# Changing a nanobody at a KH domain interface

The target is a KH domain-containing protein from Halobacteria.

Target sequence, possibly a single domain: MTKEPIEVLDDLANQVADEFEAYRQPDEFKDVSLVIENSDEERPTLIVHVDREDAESLADRIEEFLREHGARTERERHSATDVRVLATVD

Starting nanobody, numbered sequentially rather than by an antibody scheme: QVQLQESGGGLVQAGGSLRLSCAASGSISGPYIMGWYRQAPGKEREFVAAISTRGSTKYADSVKGRFTISRDNAKNTVYLQMNSLKPEDTAVYYCAVLGFKEDEDDYWGQGTQVTVSS

Structure prediction before any mutation:
């Protein structure tokens, strides 16, 4: 049976977390975080938010990883240290 | 909500070994890692080791080669095998669950004391 896009994105979110896991102190600001947006008006989208000094270079690695695993990616830049990677699948 | 129960701490002579356990109950939606942190008197809490749900591990430089983290997925339990213990390993050890969702709090246990005598 073919997985639904939301299920595929959930699997990808877990893979991103495993591949790019960050060890941080408990309760510290999350400099890499994930959310899946699933609305009736748009297809499900995995958003990986990167908020740290090397955001662009880490986003490059995250986008490459996601594309290797079958996603299409876009990037939204708020600053050199605040980047969002958006991923969708068919 | 996640609840964490540590066990296995105690007093041990330098060069000895201890094995810490952390059993997680409850549920977390989305991706997470489990790990161990420690806090010695007068110091900030520091990272020790972490393991992902897929088994990927990371260690602080100070414990590499001496400590091993492992996971029993069936029991949702992580272990920290501590070998070649040194007096500077003396600390309260905390188990933690770190989620990657923007709005999710981290979870951690109450801590277990490890004391290494010379």

All structures and effects here come from comparing computed predictions, not from measurements.

## Lys101Gln/Glu102Leu

Problem: The starting nanobody has no reliable placement on the target, so its contacts are unknown. What does removing two CDR3 charges do?

Solution: The mutant ranks worse. It also lacks a reliable placement, so contacts offer no explanation.

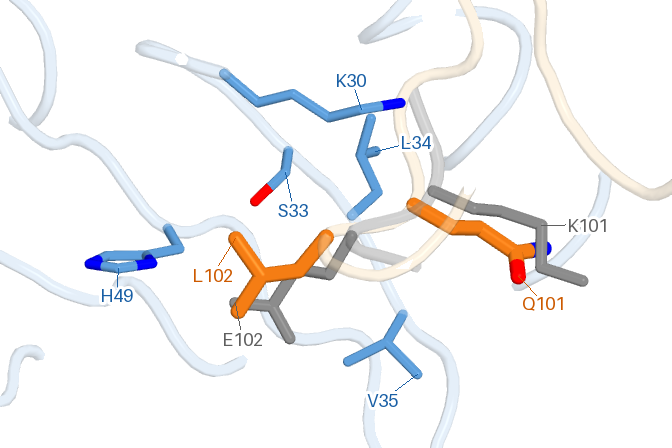
Lys101Gln/Glu102Leu near target Lys30, Ser33 and His49, with old side chains gray, new ones orange and target residues blue. The close-ups each come from a single predicted structure, whose polar contacts are dashed; some don't hold up in repeat predictions, and the text doesn't count them.

## Gly99Thr/Lys101Asn

Problem: Again without known contacts, how do two small polar residues fare in CDR3?

Solution: The predicted effect is positive, and this becomes the parent, the design that subsequent changes build on. A defined interface appears: Thr99's backbone hydrogen-bonds to target Arg24 and Lys30, while its side chain and Asn101's backbone also bond to Lys30. Either change could be responsible.

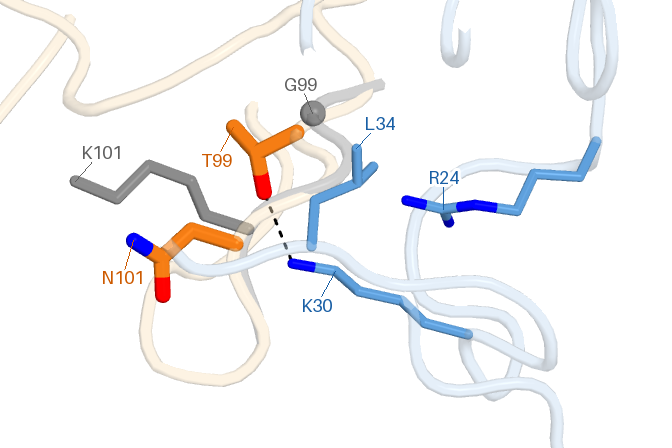
Gly99Thr/Lys101Asn with target Arg24, Lys30 and Leu34.

## Phe100Tyr/Asp106Ser

Problem: In CDR3, Phe100 rests against target Ala17, Glu21 and Leu34, while Asp106 forms a salt bridge with target Arg24. Can hydroxyl-bearing residues replace them?

Solution: The mutant ranks far worse, and its placement becomes uncertain. Burying a hydroxyl or losing the charge pair could explain this.

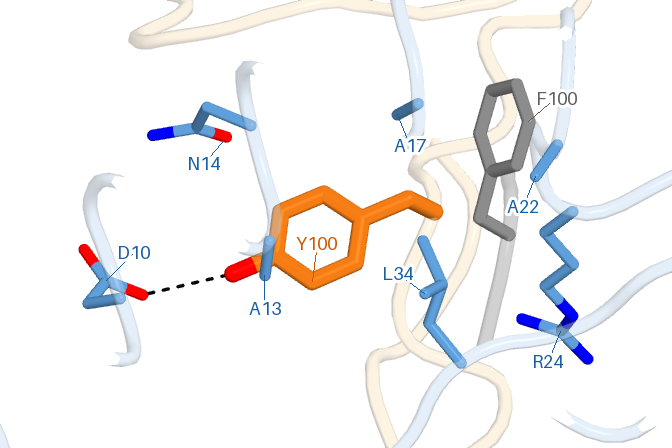
Phe100Tyr near target Ala17, Arg24 and Leu34.

## Thr99Ile/Phe100Asp

Problem: Thr99 bonds to target Arg24 and Lys30, and Phe100 pairs backbones with target Leu34. What if their polarities are reversed?

Solution: The predicted effect is strongly negative, with no dependable pose. Aspartate probably suits the largely nonpolar site poorly, though isoleucine may contribute.

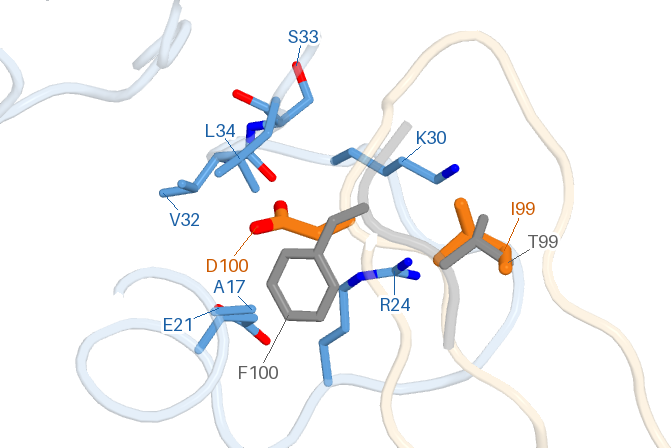
Thr99Ile/Phe100Asp overlaid on the parent's pose, near target Ala17, Lys30 and Leu34.

## Leu98Val/Asp106Thr

Problem: CDR3's Leu98 and Asp106 both contact target Arg24 and Pro26. Will β-branched replacements serve?

Solution: The pair is expected to hurt, and the pose turns uncertain. Valine's shorter reach or the missing negative charge may be the cause.

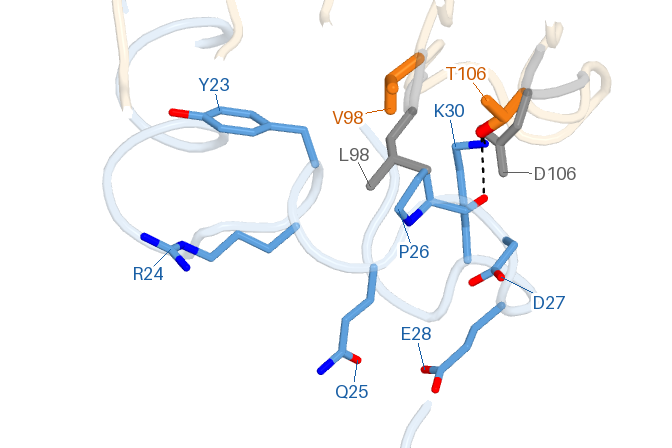
Leu98Val/Asp106Thr near target Arg24, Pro26 and Asp27.

## Arg54His/Leu98Asp

Problem: CDR2's Arg54 touches target Gln15 and salt-bridges to Asp18, while Leu98 lies against target Arg24 and Pro26. How do histidine and aspartate compare?

Solution: They rank much worse, without a settled pose. Plausibly, the mostly neutral histidine sacrifices a charge pair and aspartate a hydrophobic contact.

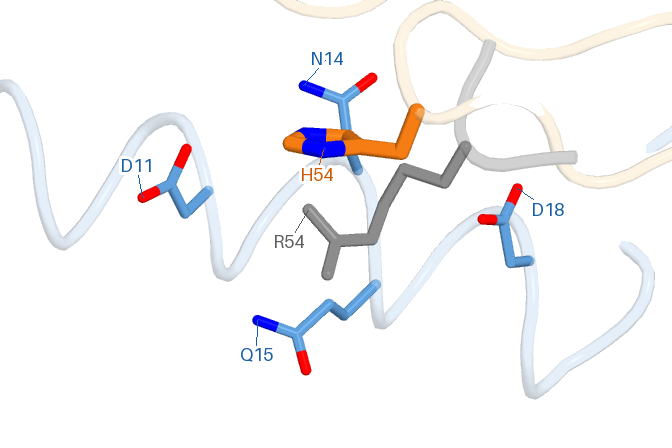
Arg54His near target Asp11, Gln15 and Asp18.

## Ser56Arg/Thr99Gly

Problem: CDR2's Ser56 only grazes target Asp18, and Thr99 bonds to target Arg24 and Lys30. What follows from enlarging one and shrinking the other?

Solution: The ranking hardly moves, and the parent stays. Arg56 contacts Asp18 and salt-bridges to target Glu21, while Gly99 retains only the backbone bonds. Gain and loss may cancel.

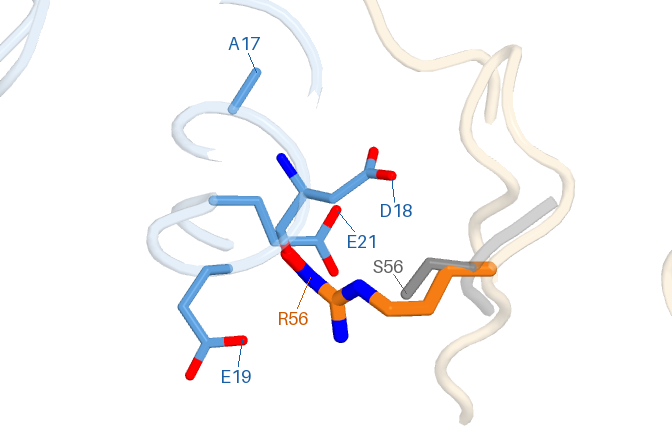
Ser56Arg with target Asp18 and Glu21.

## Pro31Met/Arg54His

Problem: CDR1's Pro31 sits against target Ala13, Asn14 and Ala17, and Arg54 pairs with target Asp18. Does this helix accept methionine and histidine?

Solution: The predicted effect is negative, with no trustworthy placement. Losing proline's rigidity or arginine's charge might account for it.

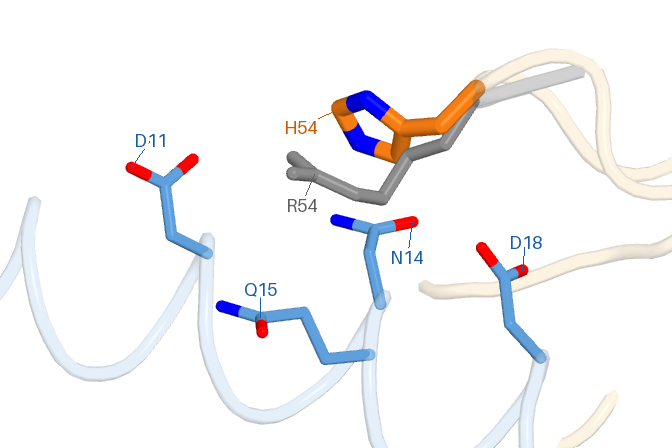
Arg54His overlaid on the parent's pose, near target Gln15 and Asp18.

## Gly30Ser

Problem: CDR1's Gly30 makes no consistent target contact. Does adding a hydroxyl matter?

Solution: The predicted effect is neutral, so glycine stays. Ser30 hydrogen-bonds to target Asn14, but such a bond may merely replace one with water.

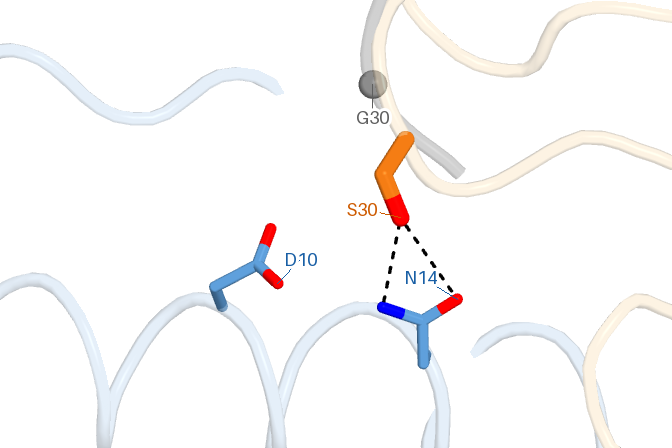
Gly30Ser with target Asp10 and Asn14.

## Phe100Val

Problem: Phe100 contacts target Ala17, Glu21 and Leu34. Is its ring necessary?

Solution: The mutant ranks about level, and phenylalanine is retained. Valine preserves those contacts and the Leu34 backbone bond, and also touches target Ser33. Nonpolar character seems more important than aromaticity.

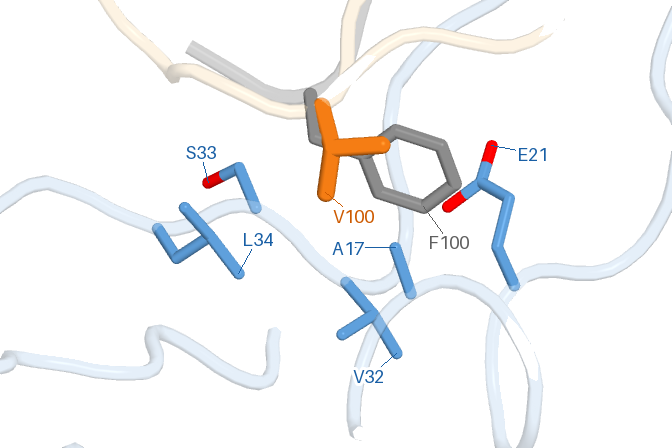
Phe100Val with target Ala17, Glu21, Ser33 and Leu34.

## Thr53Arg/Ala96Tyr

Problem: CDR2's Thr53 scarcely reaches target Asn14, and CDR3's Ala96 just brushes target Pro26. What do larger side chains do?

Solution: They are expected to help, and form the new parent. Arg53 lies along Asn14 and salt-bridges to target Asp10, while Tyr96 meets Pro26. These gains apparently outweigh the hydrogen bonds lost from framework Tyr37 and Arg45.

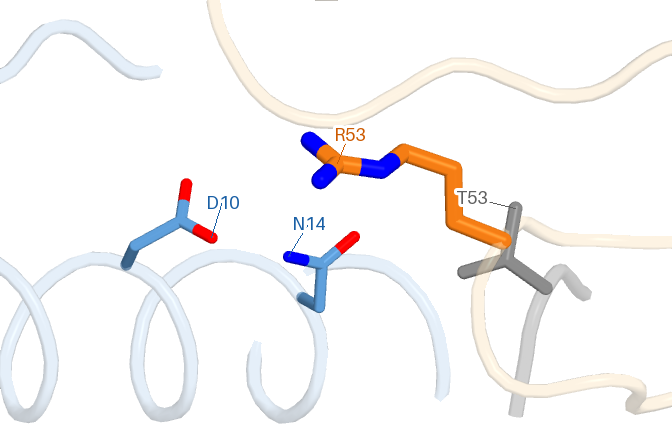
Thr53Arg with target Asp10 and Asn14.

## Phe100His

Problem: Can a polar ring take Phe100's place against target Ala17, Glu21 and Leu34?

Solution: This change ranks far worse. Histidine holds on to Leu34, including the backbone bond, but loses Ala17 and Glu21. Since valine was tolerated, polarity is a likelier cause than size.

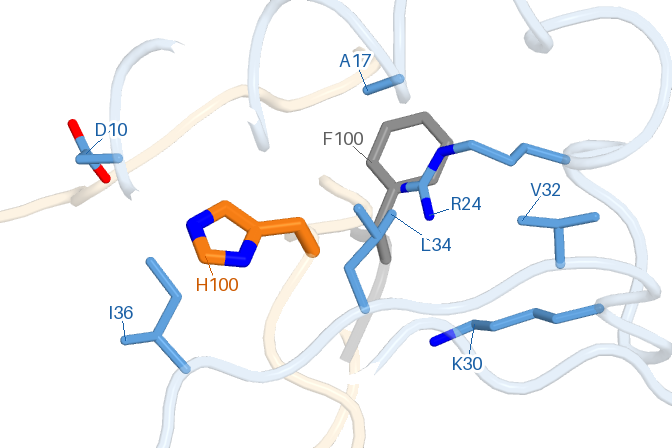
Phe100His near target Ala17 and Leu34.

## Ser52Gly/Ser56Asn

Problem: In CDR2, Ser52 hydrogen-bonds to target Asp18, and Ser56 skims Asp18 and Tyr23. What happens when both serines go?

Solution: The mutant ranks better and is carried forward. Gly52 gives up the bond, Asn56 settles against Asp18, and nanobody Lys58 gains contact with target Ala22. The loop may fit more closely, although neither change is tested alone.

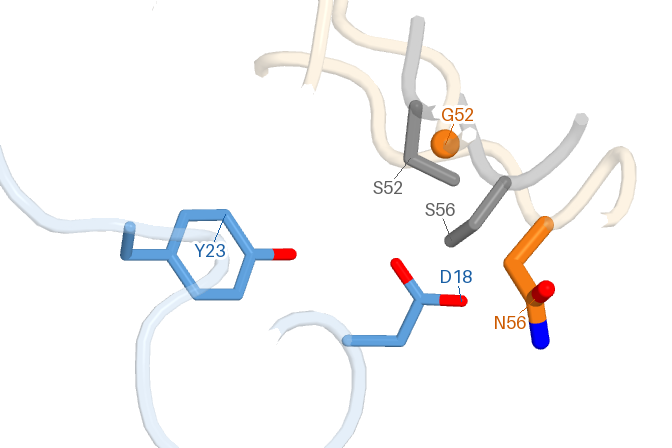
Ser52Gly/Ser56Asn with target Asp18 and Tyr23.

## Arg54His/Thr99Glu

Problem: Arg54 now salt-bridges to target Asp11, and Thr99 still bonds to target Arg24 and Lys30. What does shifting the charges do?

Solution: It is expected to hurt greatly. His54 only hydrogen-bonds and packs with the helix around Asp11, and Glu99 keeps just the backbone bonds, forming no salt bridge. Framework contacts with target Pro26 and Asp27 also disappear, so several losses probably add up.

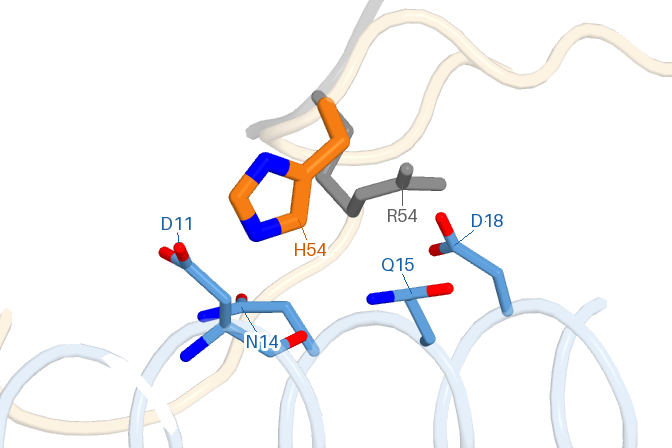
Arg54His with target Asp11, Asn14 and Gln15.

## Glu102Tyr/Asp106Gln

Problem: CDR3's Glu102 hydrogen-bonds to target His49, and Asp106 pairs with target Arg24 despite sitting near the like-charged Asp27. How do neutral replacements fare?

Solution: The predicted effect is sharply negative. Tyr102 contacts target Ser33, Val35 and His49, and Gln106 bonds to Pro26's backbone. That probably cannot repay the salt bridges lost at nanobody positions 106 and 54.

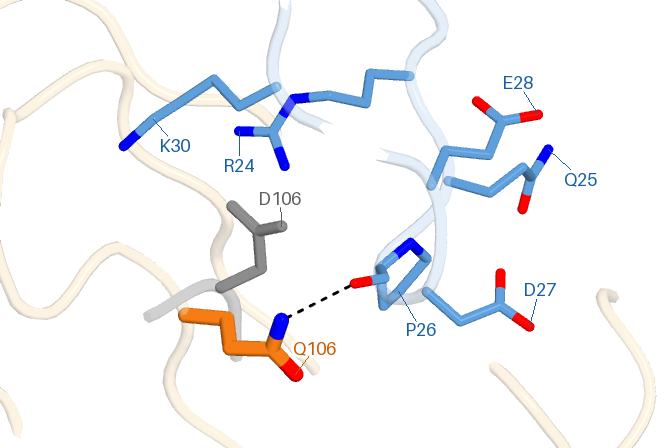
Asp106Gln near target Arg24, Pro26 and Asp27.

## Arg54Thr/Asn101Leu

Problem: Arg54 pairs with target Asp11, while Asn101 bonds through its backbone to target Lys30. Can threonine and leucine substitute?

Solution: The mutant ranks worse. Leu101 preserves the backbone bond, and Thr54 hydrogen-bonds to target Asp18. The missing salt bridge is a plausible cause, though contacts with target Ala22 and Tyr23 are lost too.

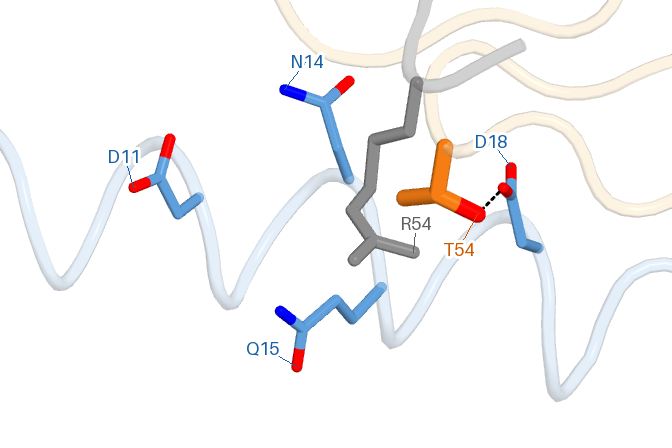
Arg54Thr with target Asp11, Gln15 and Asp18.

## Arg53Glu

Problem: Arg53 salt-bridges to target Asp10 and lies along Asn14. What does reversing its charge do?

Solution: Alone, this change is expected to hurt severely. Glu53 loses the bridge and hardly reaches Asn14, likely because the acidic helix repels it.

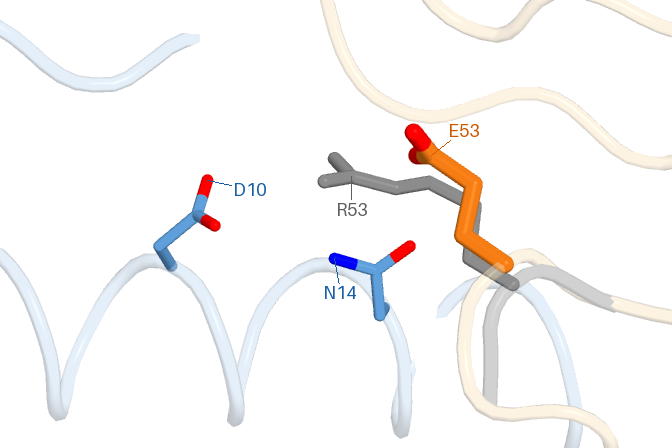
Arg53Glu with target Asp10 and Asn14.

## Lys58Ile

Problem: CDR2's Lys58 leans on target Ala22 and Tyr23. How does a branched hydrocarbon compare?

Solution: The predicted effect is positive, and the change is kept. Ile58 touches the same residues, so the contacts alone do not explain the gain. Isoleucine may cover this nonpolar patch without the cost of shielding a charge from water.

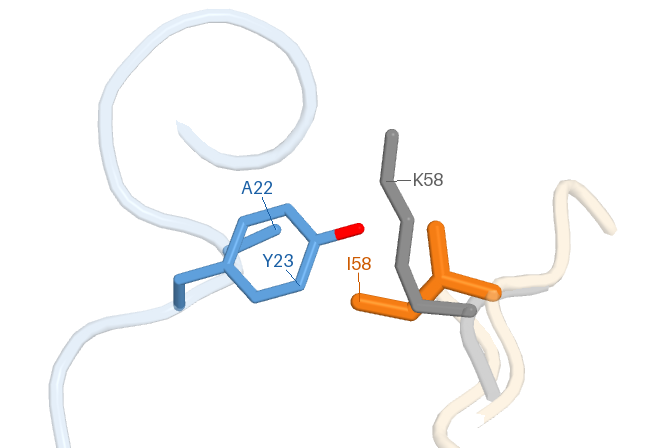
Lys58Ile with target Ala22 and Tyr23.

## What this target wants from a binder

The best design carries Ser52Gly/Thr53Arg/Ser56Asn/Lys58Ile/Ala96Tyr/Gly99Thr/Lys101Asn. It ranks far better than the start and has a confidently predicted interface.

Final sequence: QVQLQESGGGLVQAGGSLRLSCAASGSISGPYIMGWYRQAPGKEREFVAAIGRRGNTIYADSVKGRFTISRDNAKNTVYLQMNSLKPEDTAVYYCYVLTFNEDEDDYWGQGTQVTVSS

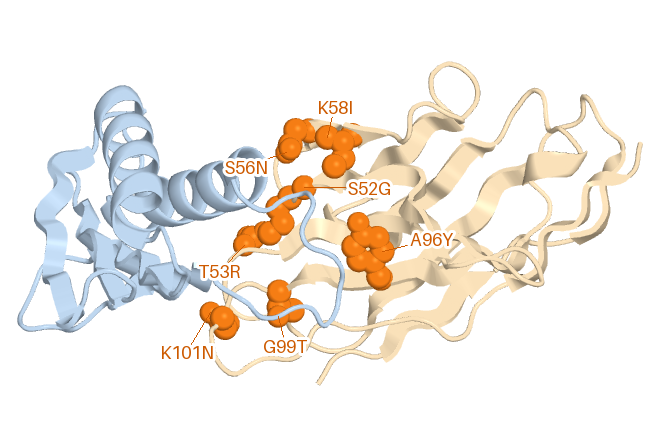
The final complex, with the target pale blue, the nanobody pale orange and side chains differing from the start as orange spheres.

The predictions favor arginines at nanobody positions 53 and 54, facing the target's acidic helix at Asp10, Asp11 and Asp18. They also favor a nonpolar residue at 100 against target Ala17 and Leu34, and isoleucine at 58 over target Ala22 and Tyr23.

Along the target loop from Arg24 to Lys30, the preferred arrangement has nanobody Tyr96 and Leu98 against Pro26, backbone hydrogen bonds from positions 99 and 101, and Asp106 paired with Arg24. Support for these positions, and for Arg54, comes from paired changes and is less certain.

The predictions argue against a negative charge at 53, a polar residue at 100, and giving up the charges at 54 or 106. An extra hydrogen bond, as at position 30, need not improve the ranking.